The target is a DUF1905 domain-containing protein from Actinomycetes.

Target sequence: MEATFDGELIYWRGPSPWHFVRVPDAVADAIHAEAAELTYGWGCIPASVRTGDTTWTTSLFPKDGSYLVPVKFAVLRAEELDLGDMVRLTLRIGPTTR

Starting antibody Fv, with each chain numbered sequentially: VH: QVQLVQSGAEVKKPGASVKVSCKASGYTFTKHDMHWVRQAPGQGLEWVGWINPNSGKTFYAQKFRGRVTMTRDTSISTAYMELSRLRSDDTAVYYCARLSSRDDIGPGWLDPWGRGTLVTVSS VL: QAVLTQPPSVSGAPGQRVTISCTGSSSNIGDGYSVHWYQQLPGTAPKLLIYENNKRPSGVPDRFSGSKSGTSASLAITGLQAEDEADYYCQSYDDSIHGGVFGGGTQLTVL

Modelled complex:
């Protein structure tokens, strides 16, 4: 599946403390409907993500009935993102997320 | 108490197949992915793959794709790993291990582990 | 899949402190993924020793501790005892393969 959405860049001190964007509830519902087929072990869902001109691979973290999208430091630097920015993400998940 | 009980040791010839079982108890079997890890004599841990017991979805390390099949039977809380076209370098202890995480937030770690199943491939 | 690098062996006398390193890369530990440690006593299955970098499961003594910095992690054992003689493995998660990755293991000998 593929989805495009806006979200706030947040910092969360979870098991892997990073900057994240929380998936909106409507998109989370769509991911959740596929999650039984997309659970790839290790507690994460593999994903390909794009913002601006930058694409990266990561793994979604299930949290509080939704998912967190990790935004890696290299992406923050390349797209000049700061904590609290609203960012537009294009998220791809499924059998062929390369 | 969470436990993983594995089937007994097996001796196989090259070219044969082996199927190892892992019976889980003490937790909801379908809520935790099951991993398989092997260890050749005197060697380190080598990840083989995992199965989601709820959906039956699997993912195999590239080295084993085409030779390994992981299945489960939810009615008896048992996971299975079958390895075909056995070679002498497949001689190893094969472990099942449950994926655990904090509050279901990944990535997780492996706890507990089964006691292991020795598979010997003699040529 | 030994993506993480550990020394093959370390040794120490009873009562001493030893450390075991675990070196990864920017796609695993360097991305901020947590490190977990397993202890494998001779002839037994691995057992969870440390999770989420520095947390101890119930029953693991506080002389075992972990830390993580940059692309590396470390397991420290203080007050070394004979029963600590075992193999130790680190494990993390790697985004390039979308899966768990292990260290090659470290054999600890108690002199």
């Amino acid at each position: 599946m593929e989805a495009t959405f806006d979200g706030e860049l947040i910092y969360w001190r979870g098991p892997s403390p990073w900057h994240f964007v929380r998936v909106p509830d409507a998109v989370a519902d769509a991911i959740h409907a596929e999650a039984a087929e997309l659970t790839y072990g290790w507690g994460c869902i593999p994903a390909s993500v794009r913002t601006g001109d930058t694409t990266w691979t990561t793994s979604l973290f299930p949290k509080d009935g939704s998912y967190l999208v990790p935004v890696k430091f290299a992406v923050l630097r390349a797209e000049e993102l700061d904590l609290g920015d609203m960012v537009r993400l294009t998220l791809r998940i499924g059998p062929t997320t390369r | 108490q969470v436990q993983l009980v594995q089937s007994g040791a097996e001796v196989k010839k090259p070219g044969a197949s082996v199927k190892v079982s892992c019976k889980a108890s003490g937790y909801t079997f379908t809520k935790h992915d099951m991993h398989w890890v092997r260890q050749a004599p005197g060697q380190g841990l080598e990840w083989v793959g995992w199965i989601n017991p709820n959906s039956g979805k699997t993912f195999y390390a590239q080295k084993f794709r085409g030779r390994v099949t992981m299945t489960r039977d939810t009615s008896i809380s048992t996971a299975y790993m079958e390895l075909s076209r056995l070679r002498s370098d497949d001689t190893a202890v094969y472990y099942c291990a449950r994926l655990s995480s904090r509050d279901d937030i990944g990535p997780g770690w492996l706890d507990p582990w089964g006691r292991g199943t020795l598979v010997t491939v003699s040529s | 899949q030994a993506v993480l690098t550990q020394p093959p062996s370390v040794s120490g006398a009873p009562g001493q402190r030893v450390t075991i390193s675990c070196t990864g890369s920017s796609s695993n530990i360097g991305d901020g993924y947590s490190v977990h440690w397993y202890q494998q006593l001779p002839g037994t299955a691995p057992k969870l020793l440390i999770y989420e970098n520095n947390k101890r499961p119930s029953g693991v003594p506080d002389r075992f501790s972990g830390s993580k910095s940059g692309t590396s992690a470390s397991l420290a054992i203080t007050g070394l005892q004979a029963e600590d003689e075992a193999d130790y493995y680190c494990q993390s998660y790697d985004d390039s393969i979308h899966g768990g990755v292990f260290g090659g293991g470290t054999q600890l000998t108690v002199l």

All structures and outcomes here are computed rather than measured, with changes in binding reflecting how a structure prediction model rates each variant's interface.

Trial 1 makes three mutations in the starting design, which serves as the reference: VH Gly106Arg, VL Gly32Leu and VL Ser34Gly. VH Gly106 grazes target Trp42, Gly43, Cys44 and Phe61. The VL Gly32 backbone hydrogen-bonds to target Ser16, and VL Ser34 to the backbone of target Pro15. Predicted affinity is far lower, and the model finds no reliable pose. Large side chains in place of glycines may crowd the target's loops, but no single mutation can be blamed.

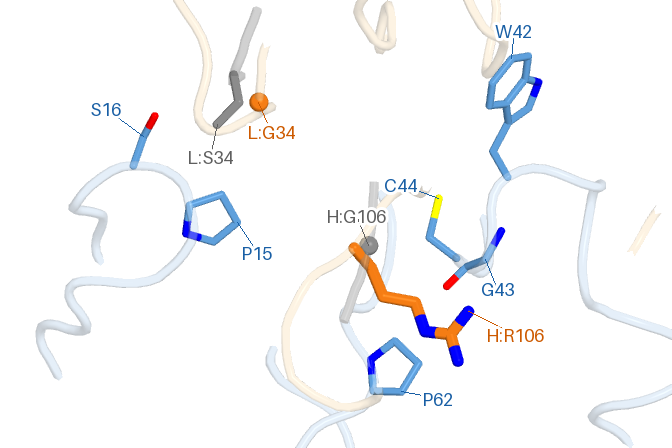
VH Gly106Arg and VL Ser34Gly near target Pro15, Ser16 and Trp42, with old side chains gray, new ones orange and target residues blue. Each close-up shows one of several predicted models, with close polar atoms joined by dashes; some don't hold up in repeat predictions, and the text doesn't count them.

Trial 2 pairs VH Trp50Ile with VL Tyr33Val. The tryptophan lies against target Thr39, Tyr40 and Gly41, and the tyrosine against target Trp18 and Phe61. The variant ranks far worse. Its placement is too uncertain to read contacts from, but short branched side chains probably cannot cover the surfaces that the rings reach.

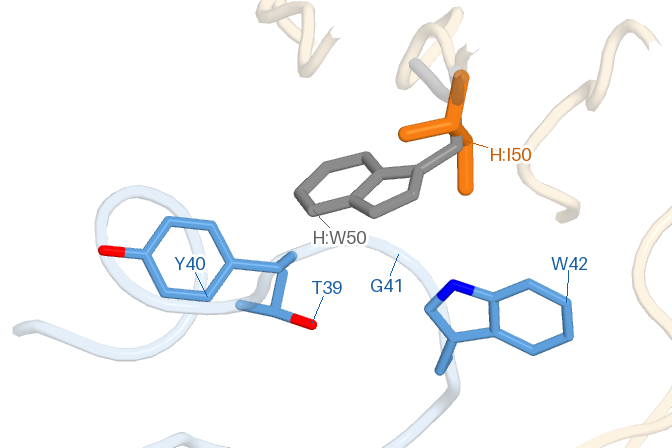
VH Trp50Ile beside target Thr39, Tyr40, Gly41 and Trp42.

In trial 3, VH Leu110Glu replaces a leucine that packs against target Trp42. The mutation is predicted to destabilize the complex severely. No dependable binding arrangement emerges, plausibly because a carboxylate must shed water to sit beside the indole ring and cannot supply leucine's nonpolar contact.

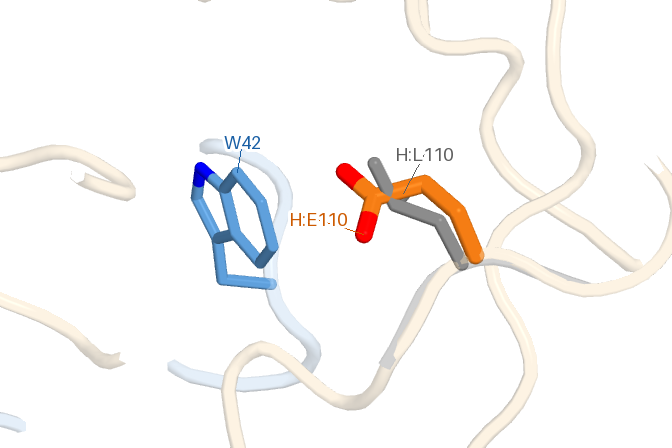
VH Leu110Glu next to target Trp42, with the variant laid onto the reference pose.

Trial 4 tests VH Leu99Tyr, at another leucine touching target Trp42. This variant is expected to be a much weaker binder, and the model cannot place it with confidence. Tyrosine is longer and more rigid than leucine, so the space beside the target's indole may be too tight for it.

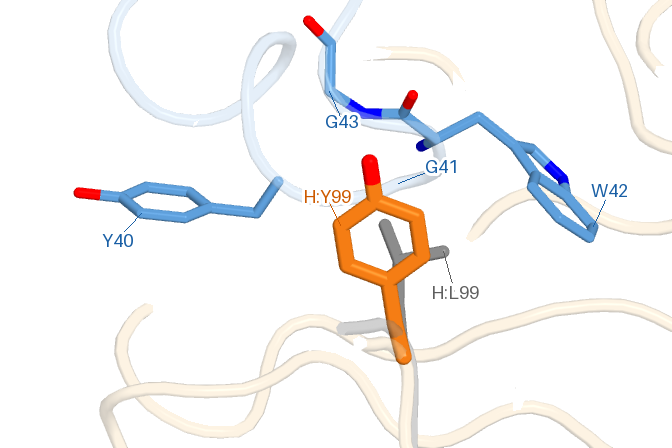
VH Leu99Tyr with target Tyr40, Gly41, Trp42 and Gly43.

Trial 5 combines VH Arg102Ser, VH Gly108Ser and VL Gly99Ser. VH Arg102 has no persistent target contact, VH Gly108 forms a backbone-to-backbone hydrogen bond with target Trp42, and VL Gly99 brushes that tryptophan. The combination ranks worse and yields no trustworthy pose. Adding side chains so near target Trp42 could disturb the fit, though the mutations' effects are not separated.

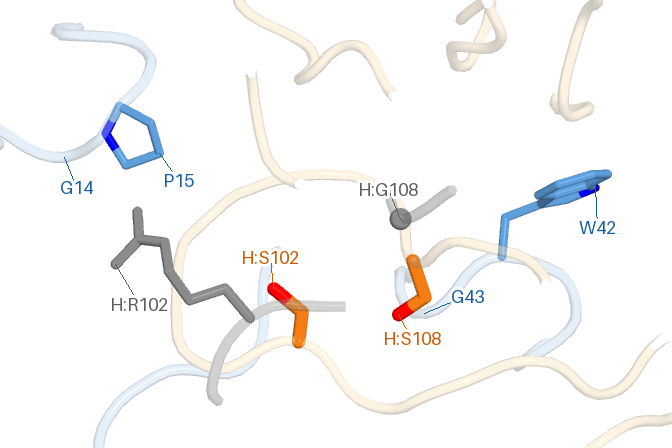
VH Gly108Ser and VH Arg102Ser with target Gly14, Pro15, Trp42 and Gly43.

Trial 6 makes VL Gly99Ala alone, at the glycine in light contact with target Trp42. Predicted affinity is essentially unchanged, and the mutation is not kept. Alanine also just brushes the tryptophan, while VL His98 gains a hydrogen bond to target Ser59. There seems to be room for a methyl group here, but little benefit from it.

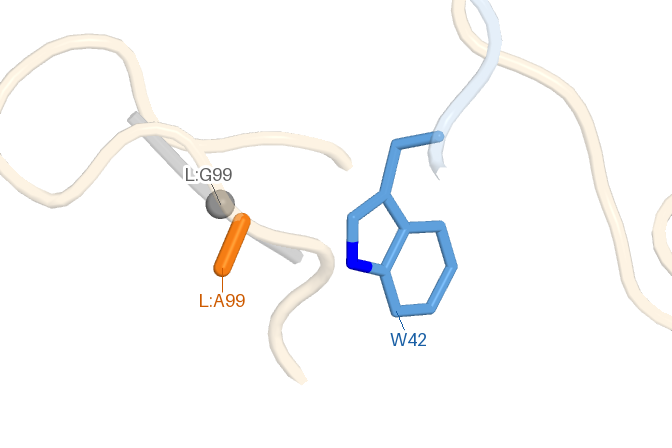
VL Gly99Ala beside target Trp42.

Trial 7, VH Pro107Ala, changes a CDR-H3 proline resting on target Cys44 and Phe61. The modelled interface deteriorates sharply, leaving the pose uncertain. Proline offers a nonpolar ring and restrains the backbone, so alanine probably gives up both packing and loop shape.

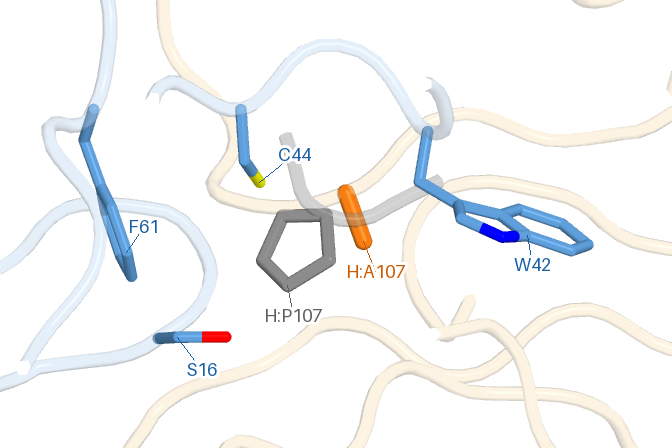
VH Pro107Ala with target Trp42, Cys44 and Phe61.

Trial 8 introduces VL Glu52Trp and VL Gln91Phe. The glutamate contacts target Pro15, and the glutamine target Trp42. Predicted affinity is much lower. Without a credible pose, contacts cannot explain the loss, although either aromatic ring may be too bulky for its site.

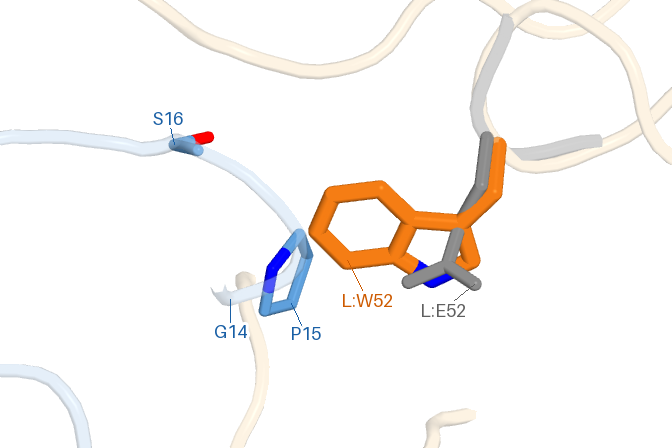
VL Glu52Trp near target Gly14, Pro15 and Ser16, with the variant laid onto the reference pose.

Trial 9 brings together VH Asn54Asp, VL Gly99Ala and VL Gly100Asn. The VH asparagine makes no lasting contact, and both VL glycines skim target Trp42. The variant ranks far worse, with no reliable placement. Since VL Gly99Ala is neutral alone, suspicion falls on the other mutations or the combination, perhaps through crowding by VL Asn100.

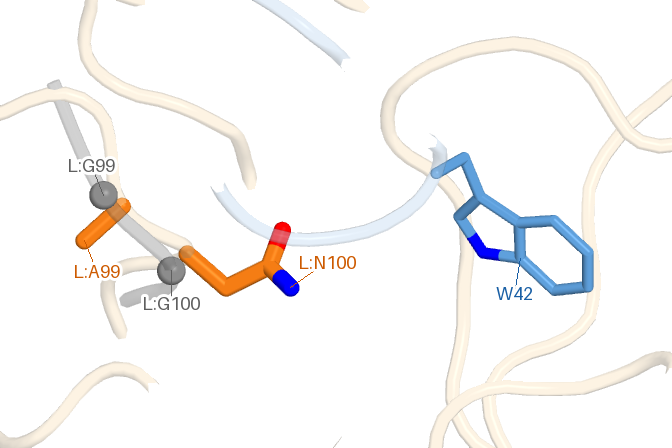
VL Gly99Ala and VL Gly100Asn beside target Trp42.

Trial 10 makes VH Trp50Tyr, VH Ser101Arg and VH Ile105Gly. The tryptophan covers target Thr39 to Gly41, the serine has no consistent partner, and the isoleucine lies on target Trp12 and Pro15. The modelled interface improves, and this variant becomes the reference. VH Tyr50 packs against target Tyr40 and Gly41 and hydrogen-bonds to the target Thr39 backbone. VH Arg101 bonds to the backbone of target Gly43, VH Gly105 to that of target Pro62, and VH His35 to that of target Gly41, while VL Gln91 loses its packing on target Trp42. Satisfying the target's exposed backbone groups may explain the gain, which belongs to the mutations jointly.

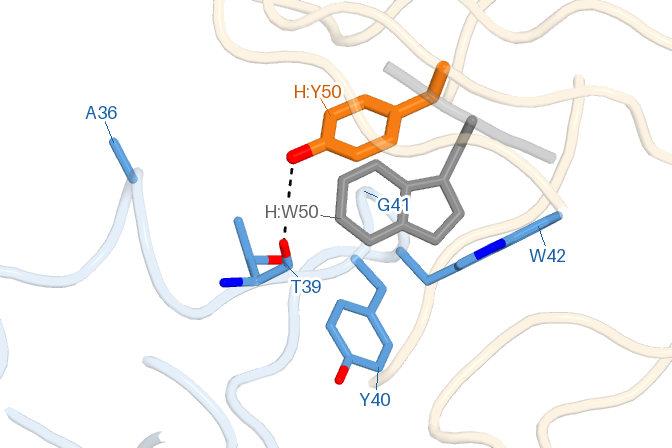
VH Trp50Tyr beside target Thr39, Tyr40 and Gly41.

In trial 11, VL Tyr93Asp replaces a tyrosine that packs against target Trp42 and Ser59 and hydrogen-bonds to the serine. A far weaker binder is expected, and the model settles on no clear pose. Aspartate is probably too short to do both jobs, and it brings a charge near the target's indole.

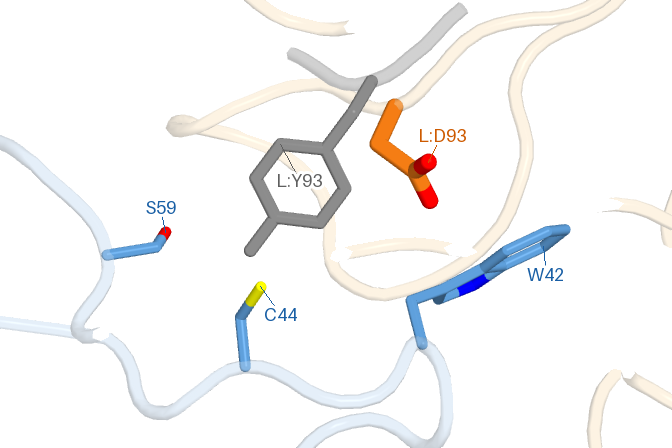
VL Tyr93Asp with target Trp42, Cys44 and Ser59, the variant laid onto the reference pose.

Trial 12 pairs VH Arg102Ser with VL Gly99Asn. In the current reference the arginine rests on target Pro15, and the glycine grazes target Trp42. Predicted affinity is higher, so both mutations are carried forward. VL Asn99 hydrogen-bonds to target Trp42, whereas VH Ser102 hardly reaches target Pro15. VH Asp104 now packs on that proline, the VH Asp103 backbone bonds to target Lys63, and VL Ser34 bonds to target Ser16. VH Trp47 loses its packing on target Trp42, and VH Gly105 its bond to target Pro62. Asparagine may provide a polar partner that alanine cannot, but the shifted CDR-H3 contacts could matter as much.

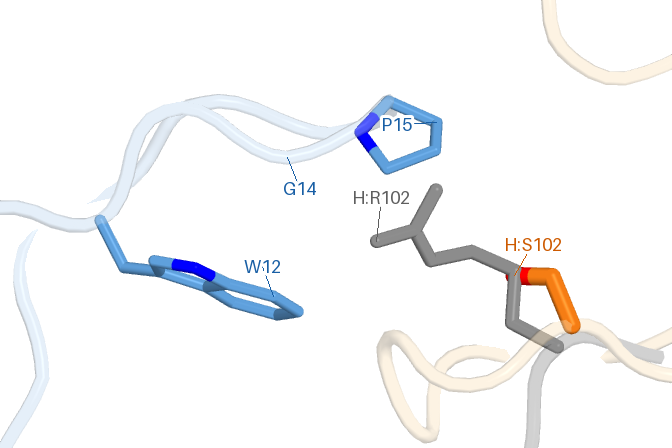
VH Arg102Ser near target Trp12, Gly14 and Pro15.

Trial 13 applies VH Tyr50Trp and VH Gly108Ser. The tyrosine bonds to the target Thr39 backbone and contacts target Tyr40 and Gly41, while the glycine bonds to the target Trp42 backbone. The pair is predicted to destabilize the complex greatly. VH Trp50 still covers the loop, bonding to the target Tyr40 backbone, and VH Ser108 keeps the glycine's bond. However, VH Arg101 loses its hold on target Gly43, and VH Asp103 its bond to target Lys63. VH Gly108Ser also features in trial 5, suggesting that it distorts CDR-H3, though neither trial isolates it.

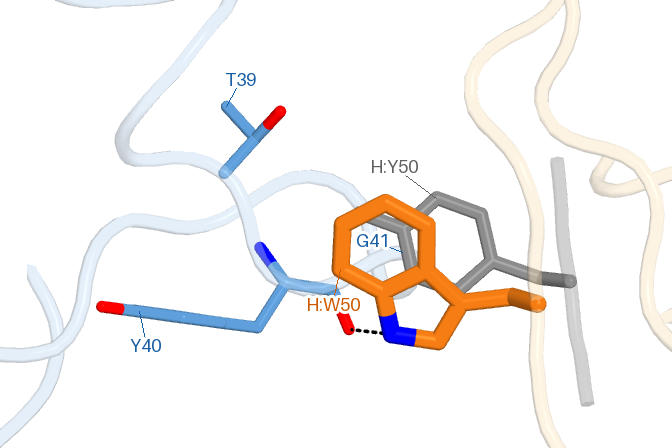
VH Tyr50Trp against target Thr39, Tyr40 and Gly41.

Trial 14 tests VH Asp33Pro, at a CDR-H1 residue lying against target Gly41. The variant ranks better and becomes the reference. Proline keeps that contact and VL Phe102 gains packing on target Trp42, while VH His35 stops packing on target Gly41 and VH Arg101 loses its bond to target Gly43. This exchange does not clearly explain the gain. Proline may stiffen the loop or remove the cost of burying an unpaired charge.

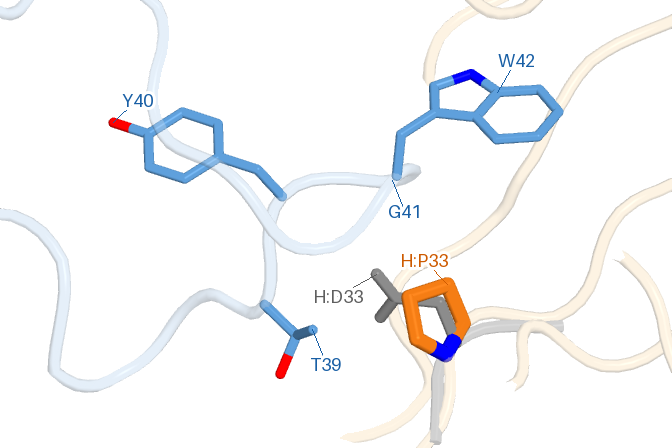
VH Asp33Pro beside target Tyr40, Gly41 and Trp42.

Trial 15, VH Asp104Pro, changes an aspartate that lies on target Trp12 and Pro15. Predicted affinity is lower. The new proline packs on target Trp12 and Lys63, and the VL Asp31 backbone gains a bond to target Trp18, but VH Asp103 loses its bond to target Lys63. Here the ring may force a backbone shape that suits its neighbor poorly.

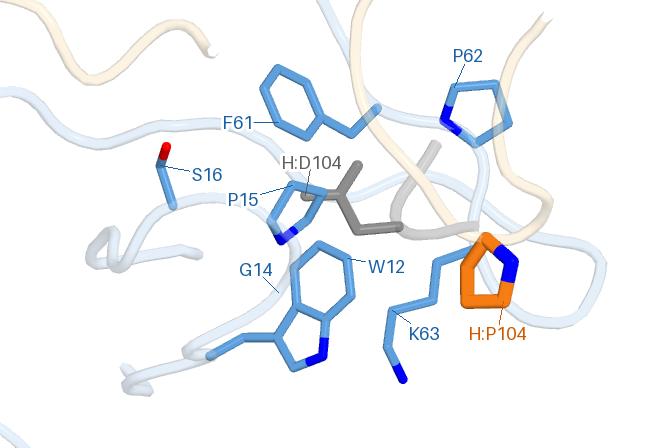
VH Asp104Pro among target Trp12, Pro15 and Lys63.

Trial 16 combines VH Lys57Asn, VH Gly105Leu and VL Asp95His. The lysine brushes target Leu38, and the glycine target Gly43, Phe61 and Pro62. The aspartate contacts target Thr58, hydrogen-bonds to target Ser59 and forms a salt bridge with target Lys72. The modelled interface deteriorates greatly. VH Asn57 bonds to target Glu37 and VH Leu105 packs on target Trp12, Pro15 and Phe61, yet VL His95 retains only target Thr58. VL Gly32 and VL Tyr33 also lose their contacts with target Trp18, and VH Asp103 its bond to target Lys63. Losing the polar contacts of VL Asp95 is a plausible cause, though not an isolated one.

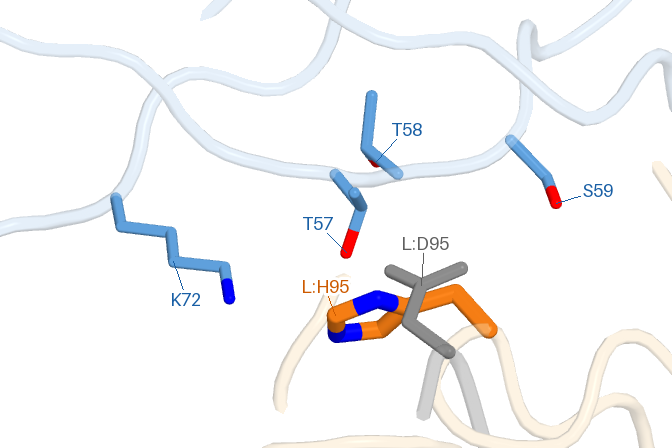
VL Asp95His with target Thr57, Thr58, Ser59 and Lys72.

Trial 17 makes VH Asn52Tyr, VH Asn54Tyr and VH Arg101Tyr. VH Asn52 hydrogen-bonds to the target Thr39 backbone, VH Asn54 grazes target Glu37, and VH Arg101 now only skims target Thr39 and Gly43. The result is expected to be a much weaker binder. VH Tyr54 packs on target Ala36, but the other new tyrosines find no stable partner, and VL Gly32 loses its bond to target Trp18. A small amide probably fits the backbone at target Thr39 better than a large ring does.

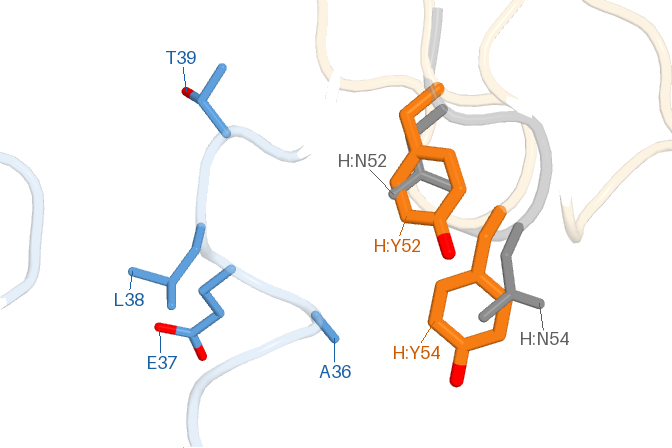
VH Asn52Tyr and VH Asn54Tyr near target Ala36, Glu37, Leu38 and Thr39.

Trial 18 pairs VH Ser102Thr with VH Asp104Glu. The serine lightly touches target Pro15, and the aspartate rests on target Trp12 and Pro15. The variant ranks worse. Glutamate keeps the aspartate's partners, threonine has no regular contact, and VL His98 stops packing on target Thr57. These small shifts offer no firm explanation.

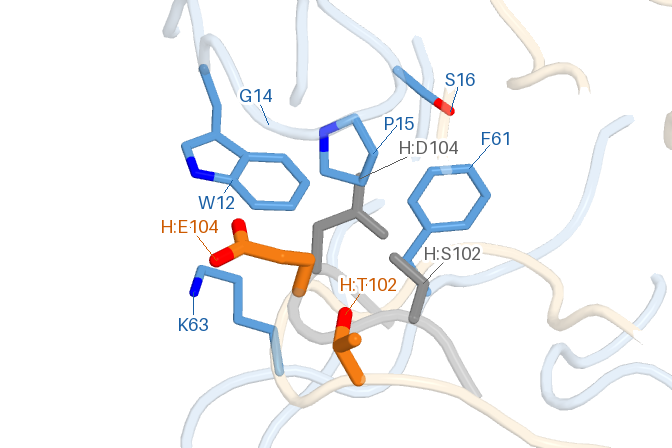
VH Asp104Glu and VH Ser102Thr near target Trp12, Pro15 and Lys63.

The best design is the reference from trial 14, which ranks far better than the start and has a confidently predicted interface. It carries Asp33Pro, Trp50Tyr, Ser101Arg, Arg102Ser and Ile105Gly in VH, and Gly99Asn in VL.

Final sequence: VH: QVQLVQSGAEVKKPGASVKVSCKASGYTFTKHPMHWVRQAPGQGLEWVGYINPNSGKTFYAQKFRGRVTMTRDTSISTAYMELSRLRSDDTAVYYCARLSRSDDGGPGWLDPWGRGTLVTVSS VL: QAVLTQPPSVSGAPGQRVTISCTGSSSNIGDGYSVHWYQQLPGTAPKLLIYENNKRPSGVPDRFSGSKSGTSASLAITGLQAEDEADYYCQSYDDSIHNGVFGGGTQLTVL

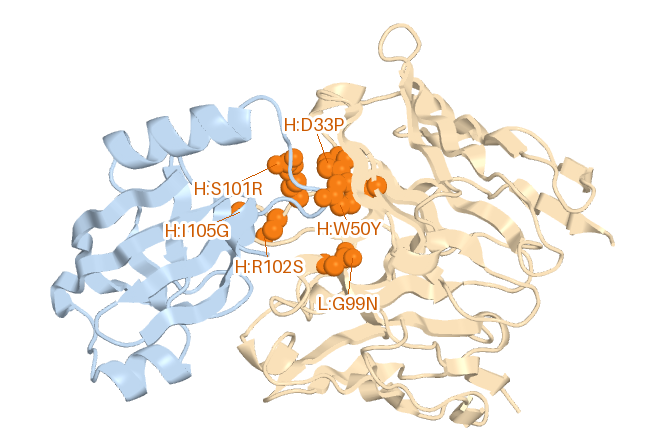
The whole final complex, with the target pale blue, the binder pale orange and side chains that differ from the start as orange spheres.

The predictions favor, above all, a close-fitting pocket for target Trp42. It is lined by VH His35, Leu99 and Leu110 and by VL Gln91, Tyr93 and Phe102, with hydrogen bonds from VL Asn99 and the VH Gly108 backbone. Single mutations give the clearest support for leucine at VH 99 and 110, tyrosine at VL 93, and proline at VH 107 against target Cys44 and Phe61. Along target Thr39 to Gly41, the models prefer proline at VH 33 and, on evidence from combined mutations, tyrosine at VH 50 and asparagine at VH 52.

Farther out, the favored design keeps VL Asp31 and VL Asp95 paired with target Lys72, an aromatic ring at VL 33 on target Trp18 and Phe61, and aspartate at VH 104 by target Trp12 and Pro15. The predictions argue against negative charge or larger rings in the tryptophan pocket and against proline at VH 104. Less certainly, they discourage replacing the glycines at VH 106, VH 108, VL 32 and VL 100, where the binder's loops run close to the target.